# Substitutions in a nanobody against a STAS domain-containing protein

The target is a STAS domain-containing protein from Mycobacteriaceae.

Target sequence: MSLATGFPTDEPALPRERVRFATTTSARASVMIVTADGELDAANALSLGKHVEGELESASRLVVDLRGLEFFGVQGFSILHRINVMCSRYSVNWVVLAGTEVDRVLRVCDPDGGLPVANSMEAAVATVTRPPRSHLRLVTSR

Starting nanobody, numbered sequentially along the chain: EVQLVESGGGLVQAGGSLRLSCVASGINVGTVMMAWYRQPPGNERDWVATIFKRLIEYADSVKGRFTVSRDNAKNTLYLQMNSLEPEDTATYYCWDDFGWIWGQGTLVTVSS

A model of the two together, with the target as the first chain:
Amino acid sequence: MSLATGFPTDEPALPRERVRFATTTSARASVMIVTADGELDAANALSLGKHVEGELESASRLVVDLRGLEFFGVQGFSILHRINVMCSRYSVNWVVLAGTEVDRVLRVCDPDGGLPVANSMEAAVATVTRPPRSHLRLVTSR
Amino acid sequence: EVQLVESGGGLVQAGGSLRLSCVASGINVGTVMMAWYRQPPGNERDWVATIFKRLIEYADSVKGRFTVSRDNAKNTLYLQMNSLEPEDTATYYCWDDFGWIWGQGTLVTVSS
Repeated sequence: MSLATGFPTDEPALPRERVRFATTTSARASVMIVTADGELDAANALSLGKHVEGELESASRLVVDLRGLEFFGVQGFSILHRINVMCSRYSVNWVVLAGTEVDRVLRVCDPDGGLPVANSMEAAVATVTRPPRSHLRLVTSR
Repeated sequence: EVQLVESGGGLVQAGGSLRLSCVASGINVGTVMMAWYRQPPGNERDWVATIFKRLIEYADSVKGRFTVSRDNAKNTLYLQMNSLEPEDTATYYCWDDFGWIWGQGTLVTVSS
């Protein structure tokens, strides 16, 4: 009795769970770390933007860790650009922690380095926790 | 002011082809991220394809059948649709991703 190779039943979770987001907030450092794993494409890229937007009013420092992405579509770049605008609006120091897939897209989409990018978590945290450069005048005028 | 006007929709038999056009004004289709979306009757808008610089990406359901292109001199984005299936029936929208501007849409009906 041979079993016919029927079509696989579409599992309802697979298309909509191609990407996963998580948020970790370091305690006293006020660094919010949003991590994305899986495949980020046009069907789910807006969800990254909404996830980050929901957290921005309570954060001053943001790391978006995309090293776990197996795929990063060009719509993902559009979302990073929108995050950059939102962070400027909310005065959030932020950085993208890029992996191979994100780097591939950024070489084409952001050749002039308009987005803040880091290549390690240590560098990312250092970048977002560094105060803006200020002259000693601010210190001495006290 | 950005304006996007789609055309080229219509009724076509399964297996047929159509080419959609999106004429833009207020932006340069060669320098912004442009996309095609479609809204099947009674459903939400689904992504179809995106073009930005030399990158072009397609939804899995249309890969190999649909081709995005543009003509910068005419400031027009195209969607060539081949091997059409009844499931491709939808209103097709042009999208300016940087400006978040939709076109008015053009209806494609694929009969079996």

All structures and changes in binding described here come from prediction, not measurement.

## Asparagine in place of Trp100

With asparagine in place of Trp100 in CDR3, the nanobody is predicted to bind about as well as before. The tryptophan rests against the target's Arg82, whereas asparagine finds no lasting partner and the binder shifts position. The large ring therefore seems to contribute little overall. The starting design remains the incumbent, the best design so far.

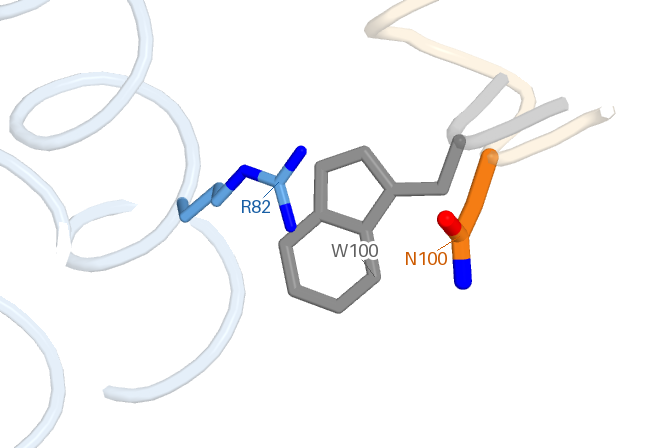
Asparagine in place of Trp100 near target Arg82, with the old side chain gray, the new one orange and target residues blue. In every panel, a dashed line is a polar contact in that particular model; only those that persist from model to model count as bonds in the text.

## Leucine in place of Gly99

Leucine in place of Gly99, also in CDR3, gives a better predicted binder and becomes the incumbent. Neither residue touches the target consistently, but the pose moves and the binder's Tyr37 gains a hydrogen bond to target Gln75. Leucine permits fewer backbone conformations than glycine, so it may act indirectly by shaping the loop.

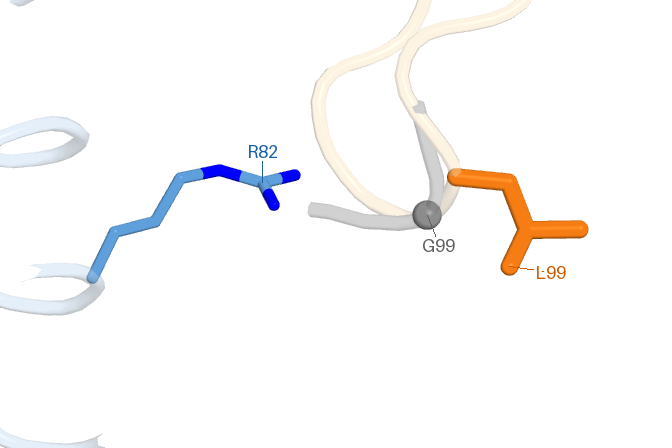
Leucine in place of Gly99, shown with target Arg82.

## Serine in place of Asp97

The mutant with serine in place of Asp97 is predicted to bind far worse. In the incumbent, this CDR3 aspartate hydrogen-bonds to target Ser78, and its backbone bonds to target Arg82. The mutant cannot be placed reliably on the target. Serine is shorter and uncharged, and may be unable to reproduce the carboxylate's bond.

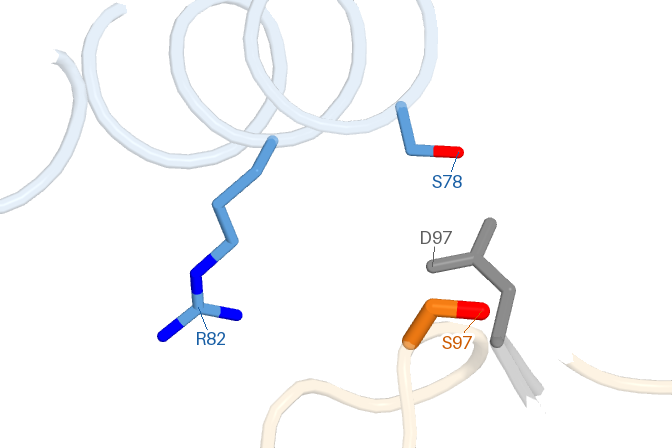
Serine in place of Asp97, with target Ser78 and Arg82.

## Glycine in place of Asp97, leucine in place of Phe98

Glycine in place of Asp97, together with leucine in place of Phe98, makes a poorer predicted binder. Both hydrogen bonds from position 97 disappear, leaving glycine just grazing target Ser78, and leucine loses the phenylalanine's faint contact with target Arg82.

The binder also repositions. Its Tyr37 trades the bond to target Gln75 for bonds to target Asp41 and the backbone of Ala42, while its Met33 leaves target Ser78 and its Trp47 leaves target Ala42. The new contacts apparently do not repay the losses, though the two substitutions' effects cannot be separated.

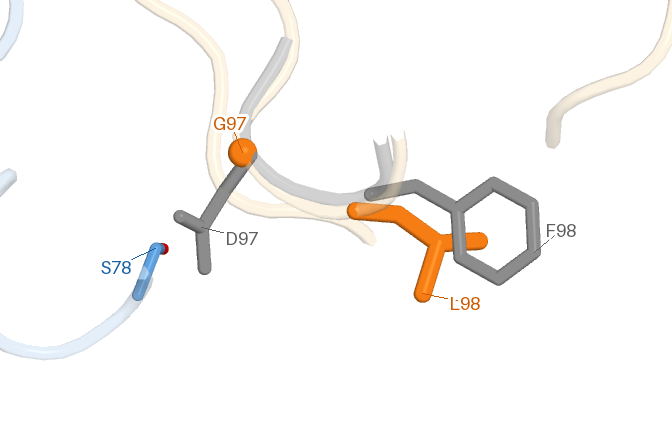
Glycine in place of Asp97 and leucine in place of Phe98 near target Ser78, with the old binder superimposed on the new pose.

## Threonine in place of Met33, methionine in place of Phe98

Pairing threonine in place of Met33 with methionine in place of Phe98 yields a much poorer predicted binder. Met33, in CDR1, lies across Val74, Gln75 and Ser78 on a target helix, while Phe98 only brushes target Arg82. No dependable pose emerges for the mutant. A short, branched threonine probably cannot cover the same surface as a flexible methionine, but either substitution could be responsible.

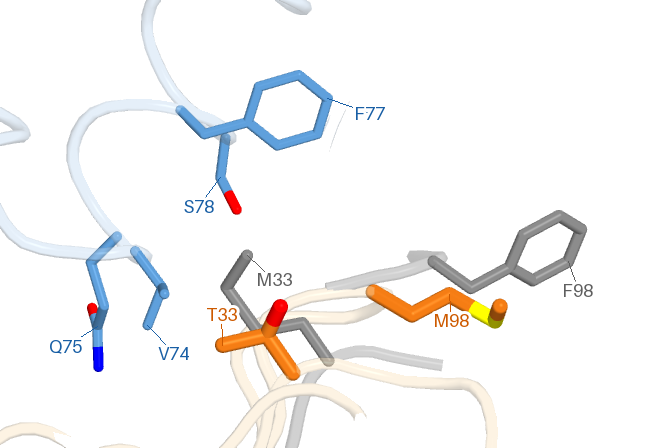
Threonine in place of Met33 and methionine in place of Phe98, with target Val74, Gln75, Phe77 and Ser78.

## Asparagine in place of Asp97

With asparagine in place of Asp97, the nanobody is predicted to bind worse. The incumbent's bonds to target Ser78 and Arg82 give way to an uncertain placement. Asparagine nearly matches aspartate in size, so reach alone is unlikely to explain the preference here. The charge, or having two oxygens that accept hydrogen bonds, may matter.

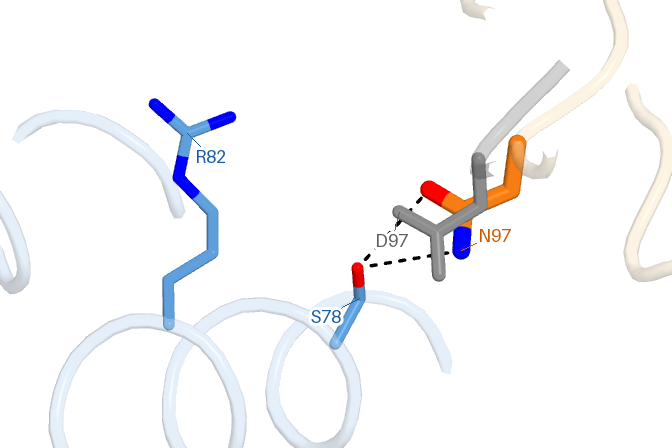
Asparagine in place of Asp97 beside target Ser78 and Arg82.

## Aspartate in place of both Phe52 and Glu57

Putting aspartate in place of both Phe52 and Glu57 in CDR2 produces a far poorer predicted binder. Phe52 sits against the target's nonpolar Val74, Phe77 and Cys109. Glu57 lies along target Gly73 and Val74 and hydrogen-bonds to the Val74 backbone. Two sets of contacts are disturbed at once, and the mutant has no convincing pose, so this result alone cannot apportion the loss.

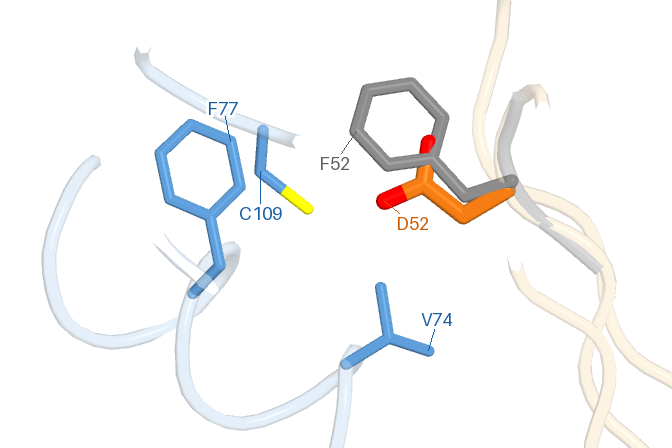
Aspartate in place of Phe52 near target Val74, Phe77 and Cys109, with the mutant overlaid on the earlier design's pose.

## Aspartate in place of Phe52

On its own, aspartate in place of Phe52 is predicted to bind far worse too, and its position on the target is unresolved. The ring covering target Val74, Phe77 and Cys109 is gone. Burying a small carboxylate there would strip away its water without supplying good polar partners, a likely reason for the loss.

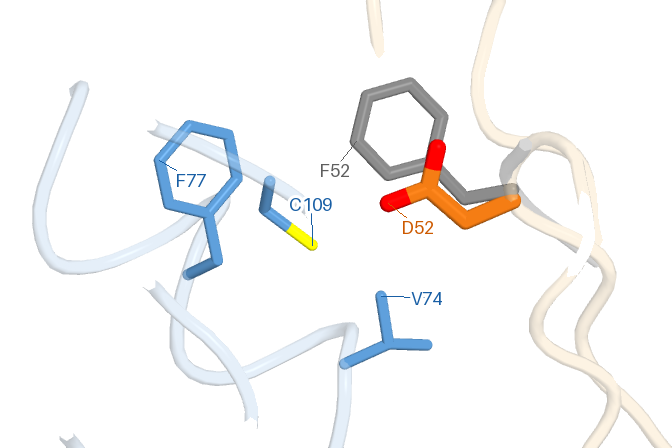
Aspartate in place of Phe52, overlaid on the earlier design's pose with target Val74, Phe77 and Cys109.

## Aspartate in place of Glu57

Aspartate in place of Glu57 alone also makes a much poorer predicted binder, with no trustworthy pose. The charge is preserved, but the side chain is one methylene shorter. Glutamate's length plausibly lets it lie along target Gly73 and still reach the backbone of target Val74. Each half of the earlier pair is thus damaging by itself.

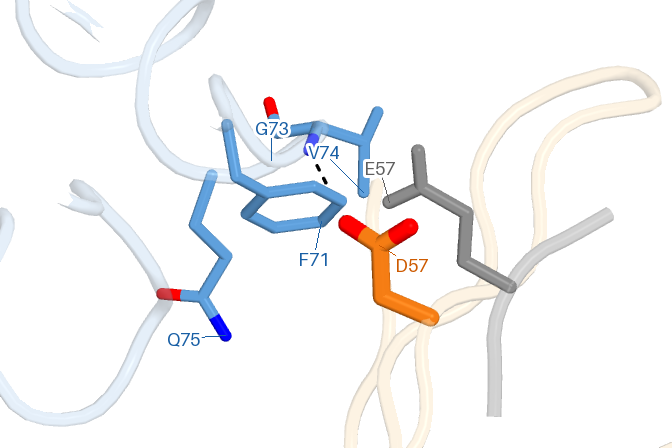
Aspartate in place of Glu57, with target Phe71, Gly73, Val74 and Gln75.

## Tyrosine in place of Phe52, phenylalanine in place of Leu55

The mutant carrying tyrosine in place of Phe52 and phenylalanine in place of Leu55 is predicted to bind better. Tyrosine keeps the contacts with target Val74, Phe77 and Cys109. At position 55, also in CDR2, leucine touches target Val74 and Val108, and phenylalanine adds target Val105 and Cys109. The binder's framework residue Trp47 also gains contacts with Asp41 and Ala43 in a target loop.

Fuller coverage of the nonpolar surface formed by the target's helices is a reasonable explanation, although neither substitution is tested alone. Both join Leu99 in the incumbent.

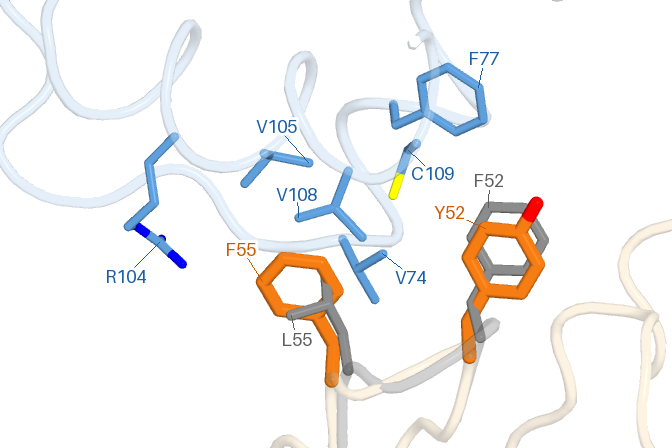
Tyrosine in place of Phe52 and phenylalanine in place of Leu55, with target Val74, Phe77, Arg104, Val105, Val108 and Cys109.

## Glutamate in place of Ala35, valine in place of Thr50

Glutamate in place of Ala35, combined with valine in place of Thr50, is predicted to bind much worse. Both positions face target Gln75: Ala35 in CDR1 touches it lightly, and Thr50 in CDR2 presses against it and forms a hydrogen bond. The mutant's placement is unreliable. Valine has threonine's shape without the hydroxyl, while glutamate adds bulk and charge, and either could upset the fit.

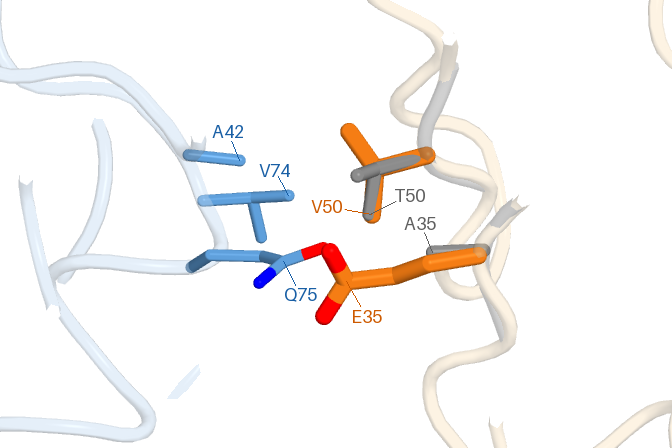
Glutamate in place of Ala35 and valine in place of Thr50, overlaid on the earlier design's pose with target Ala42, Val74 and Gln75.

## Valine in place of Lys53, glutamine in place of Glu57

A far poorer predicted binder results from valine in place of Lys53 plus glutamine in place of Glu57. In the incumbent, Lys53 of CDR2 leans on target Val108 and Cys109, and Glu57 bonds to the backbone of target Val74. The mutant has no well-defined pose. Valine lacks lysine's reach, and glutamine keeps glutamate's length but not its charge. Position 57 may need both length and charge, but the accompanying substitution leaves that open.

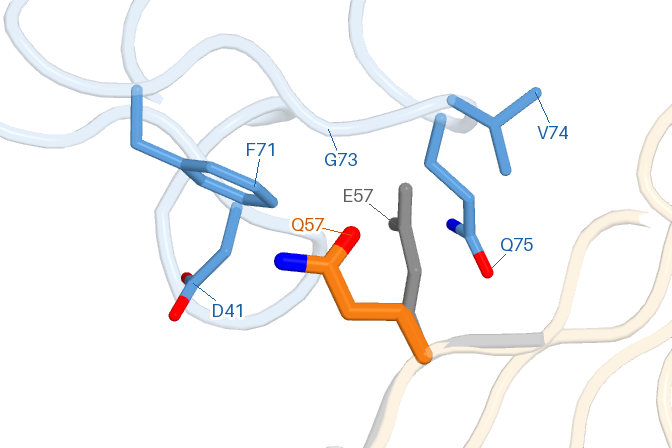
Glutamine in place of Glu57, overlaid on the earlier design's pose with target Asp41, Phe71, Gly73, Val74 and Gln75.

## Aspartate in place of Trp100

With aspartate in place of Trp100, the nanobody is predicted to bind better, and this mutant becomes the incumbent. The tryptophan by now touches target Leu46, Ile79 and Arg82, yet aspartate holds no persistent contact, and a salt bridge between binder Asp60 and target Arg18 is lost as well. The contacts do not explain the gain. Together with the earlier asparagine mutant, it suggests that this ring is dispensable.

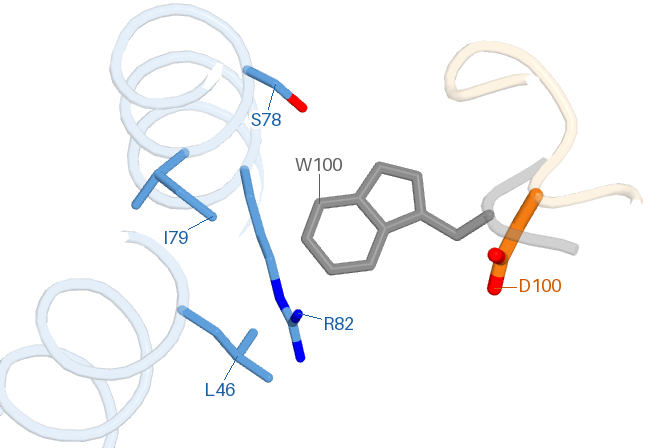
Aspartate in place of Trp100, with target Leu46, Ser78, Ile79 and Arg82.

## Asparagine in place of Asp97, alongside Asp100

Asparagine in place of Asp97, now made in the updated incumbent, is predicted to bind far worse. Here Asp97 bonds only to target Ser78, and the mutant again lacks a reliable pose. The nearby Asp100 evidently does not stand in for it, which suggests that the carboxylate's location matters more than the loop simply carrying a negative charge.

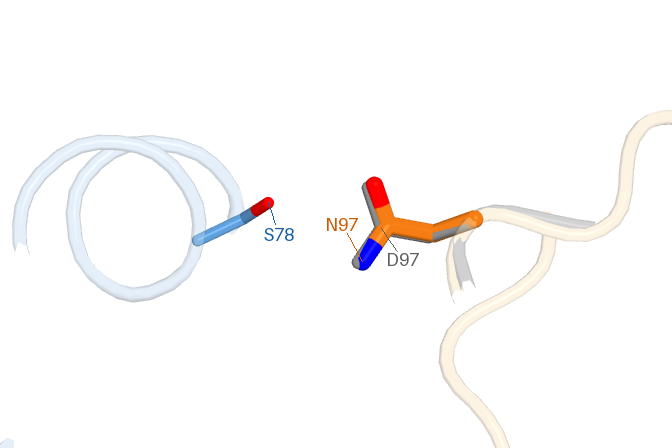
Asparagine in place of Asp97, overlaid on the earlier design's pose with target Ser78.

## Threonine in place of Asn28, asparagine in place of Asp97

Threonine in place of Asn28, with asparagine in place of Asp97, gives a much poorer predicted binder that cannot be positioned with confidence. Asn28 in CDR1 has no regular target contact, whereas Asp97 supplies the bond to target Ser78. The substitution at 97 causes a large drop alone, so threonine offers no evident rescue and its own effect is unknown.

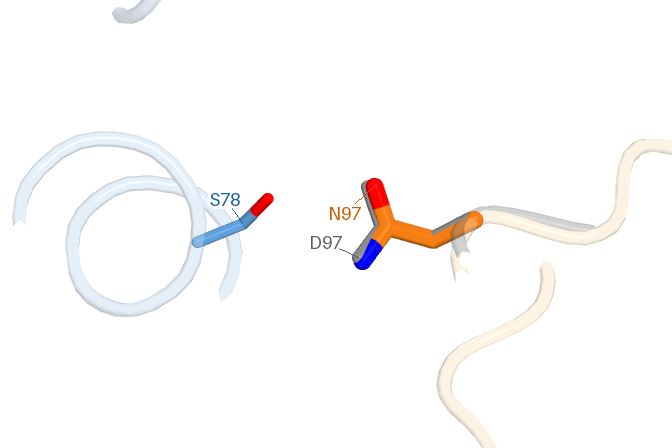
Asparagine in place of Asp97 in the double mutant, overlaid on the earlier design's pose with target Ser78.

## Alanine in place of Thr50

The mutant with alanine in place of Thr50 is predicted to bind far worse, and its pose is uncertain. Alanine removes both the hydroxyl that bonds to target Gln75 and some of the bulk that rests against it. The earlier valine also lacks that hydroxyl, so the hydrogen bond is a likely common factor, though valine was not tried alone.

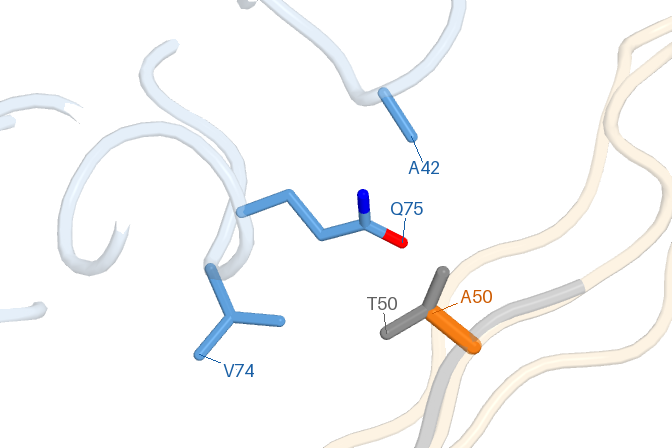
Alanine in place of Thr50, overlaid on the earlier design's pose with target Ala42, Val74 and Gln75.

## The resulting design and the target's preferences

The best design overall carries Tyr52, Phe55, Leu99 and Asp100. It is predicted to bind far better than the starting nanobody, and its modelled interface is moderately confident.

Final sequence: EVQLVESGGGLVQAGGSLRLSCVASGINVGTVMMAWYRQPPGNERDWVATIYKRFIEYADSVKGRFTVSRDNAKNTLYLQMNSLEPEDTATYYCWDDFLDIWGQGTLVTVSS

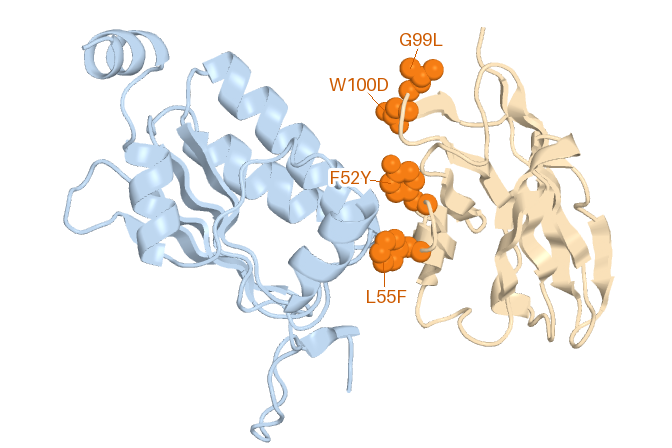
The whole final complex, with the target pale blue, the binder pale orange and side chains that differ from the start as orange spheres.

The predictions favor a binder that covers the target's nonpolar helical patch of Val74, Phe77, Val105, Val108 and Cys109. Aromatic rings at binder positions 52 and 55 suit it, with Lys53 and Arg54 resting against target Val108. Binder Met33 spans target Val74, Gln75 and Ser78, binder Trp95 meets target Gln75, and binder Trp47 lies on the target loop from Asp41 to Ala43, though none of these three is tested singly.

Around that patch, the predictions favor three closely matched polar side chains on the binder: threonine at 50 for target Gln75, glutamate at 57 for the target Val74 backbone, and aspartate at 97 for target Ser78. Leucine at 99 and aspartate at 100 are favored without steady contacts of their own. What the predictions advise against is a small charged residue at 52, losing the hydroxyl at 50, shortening the side chain at 57, or removing the carboxylate at 97, even when the replacement looks conservative.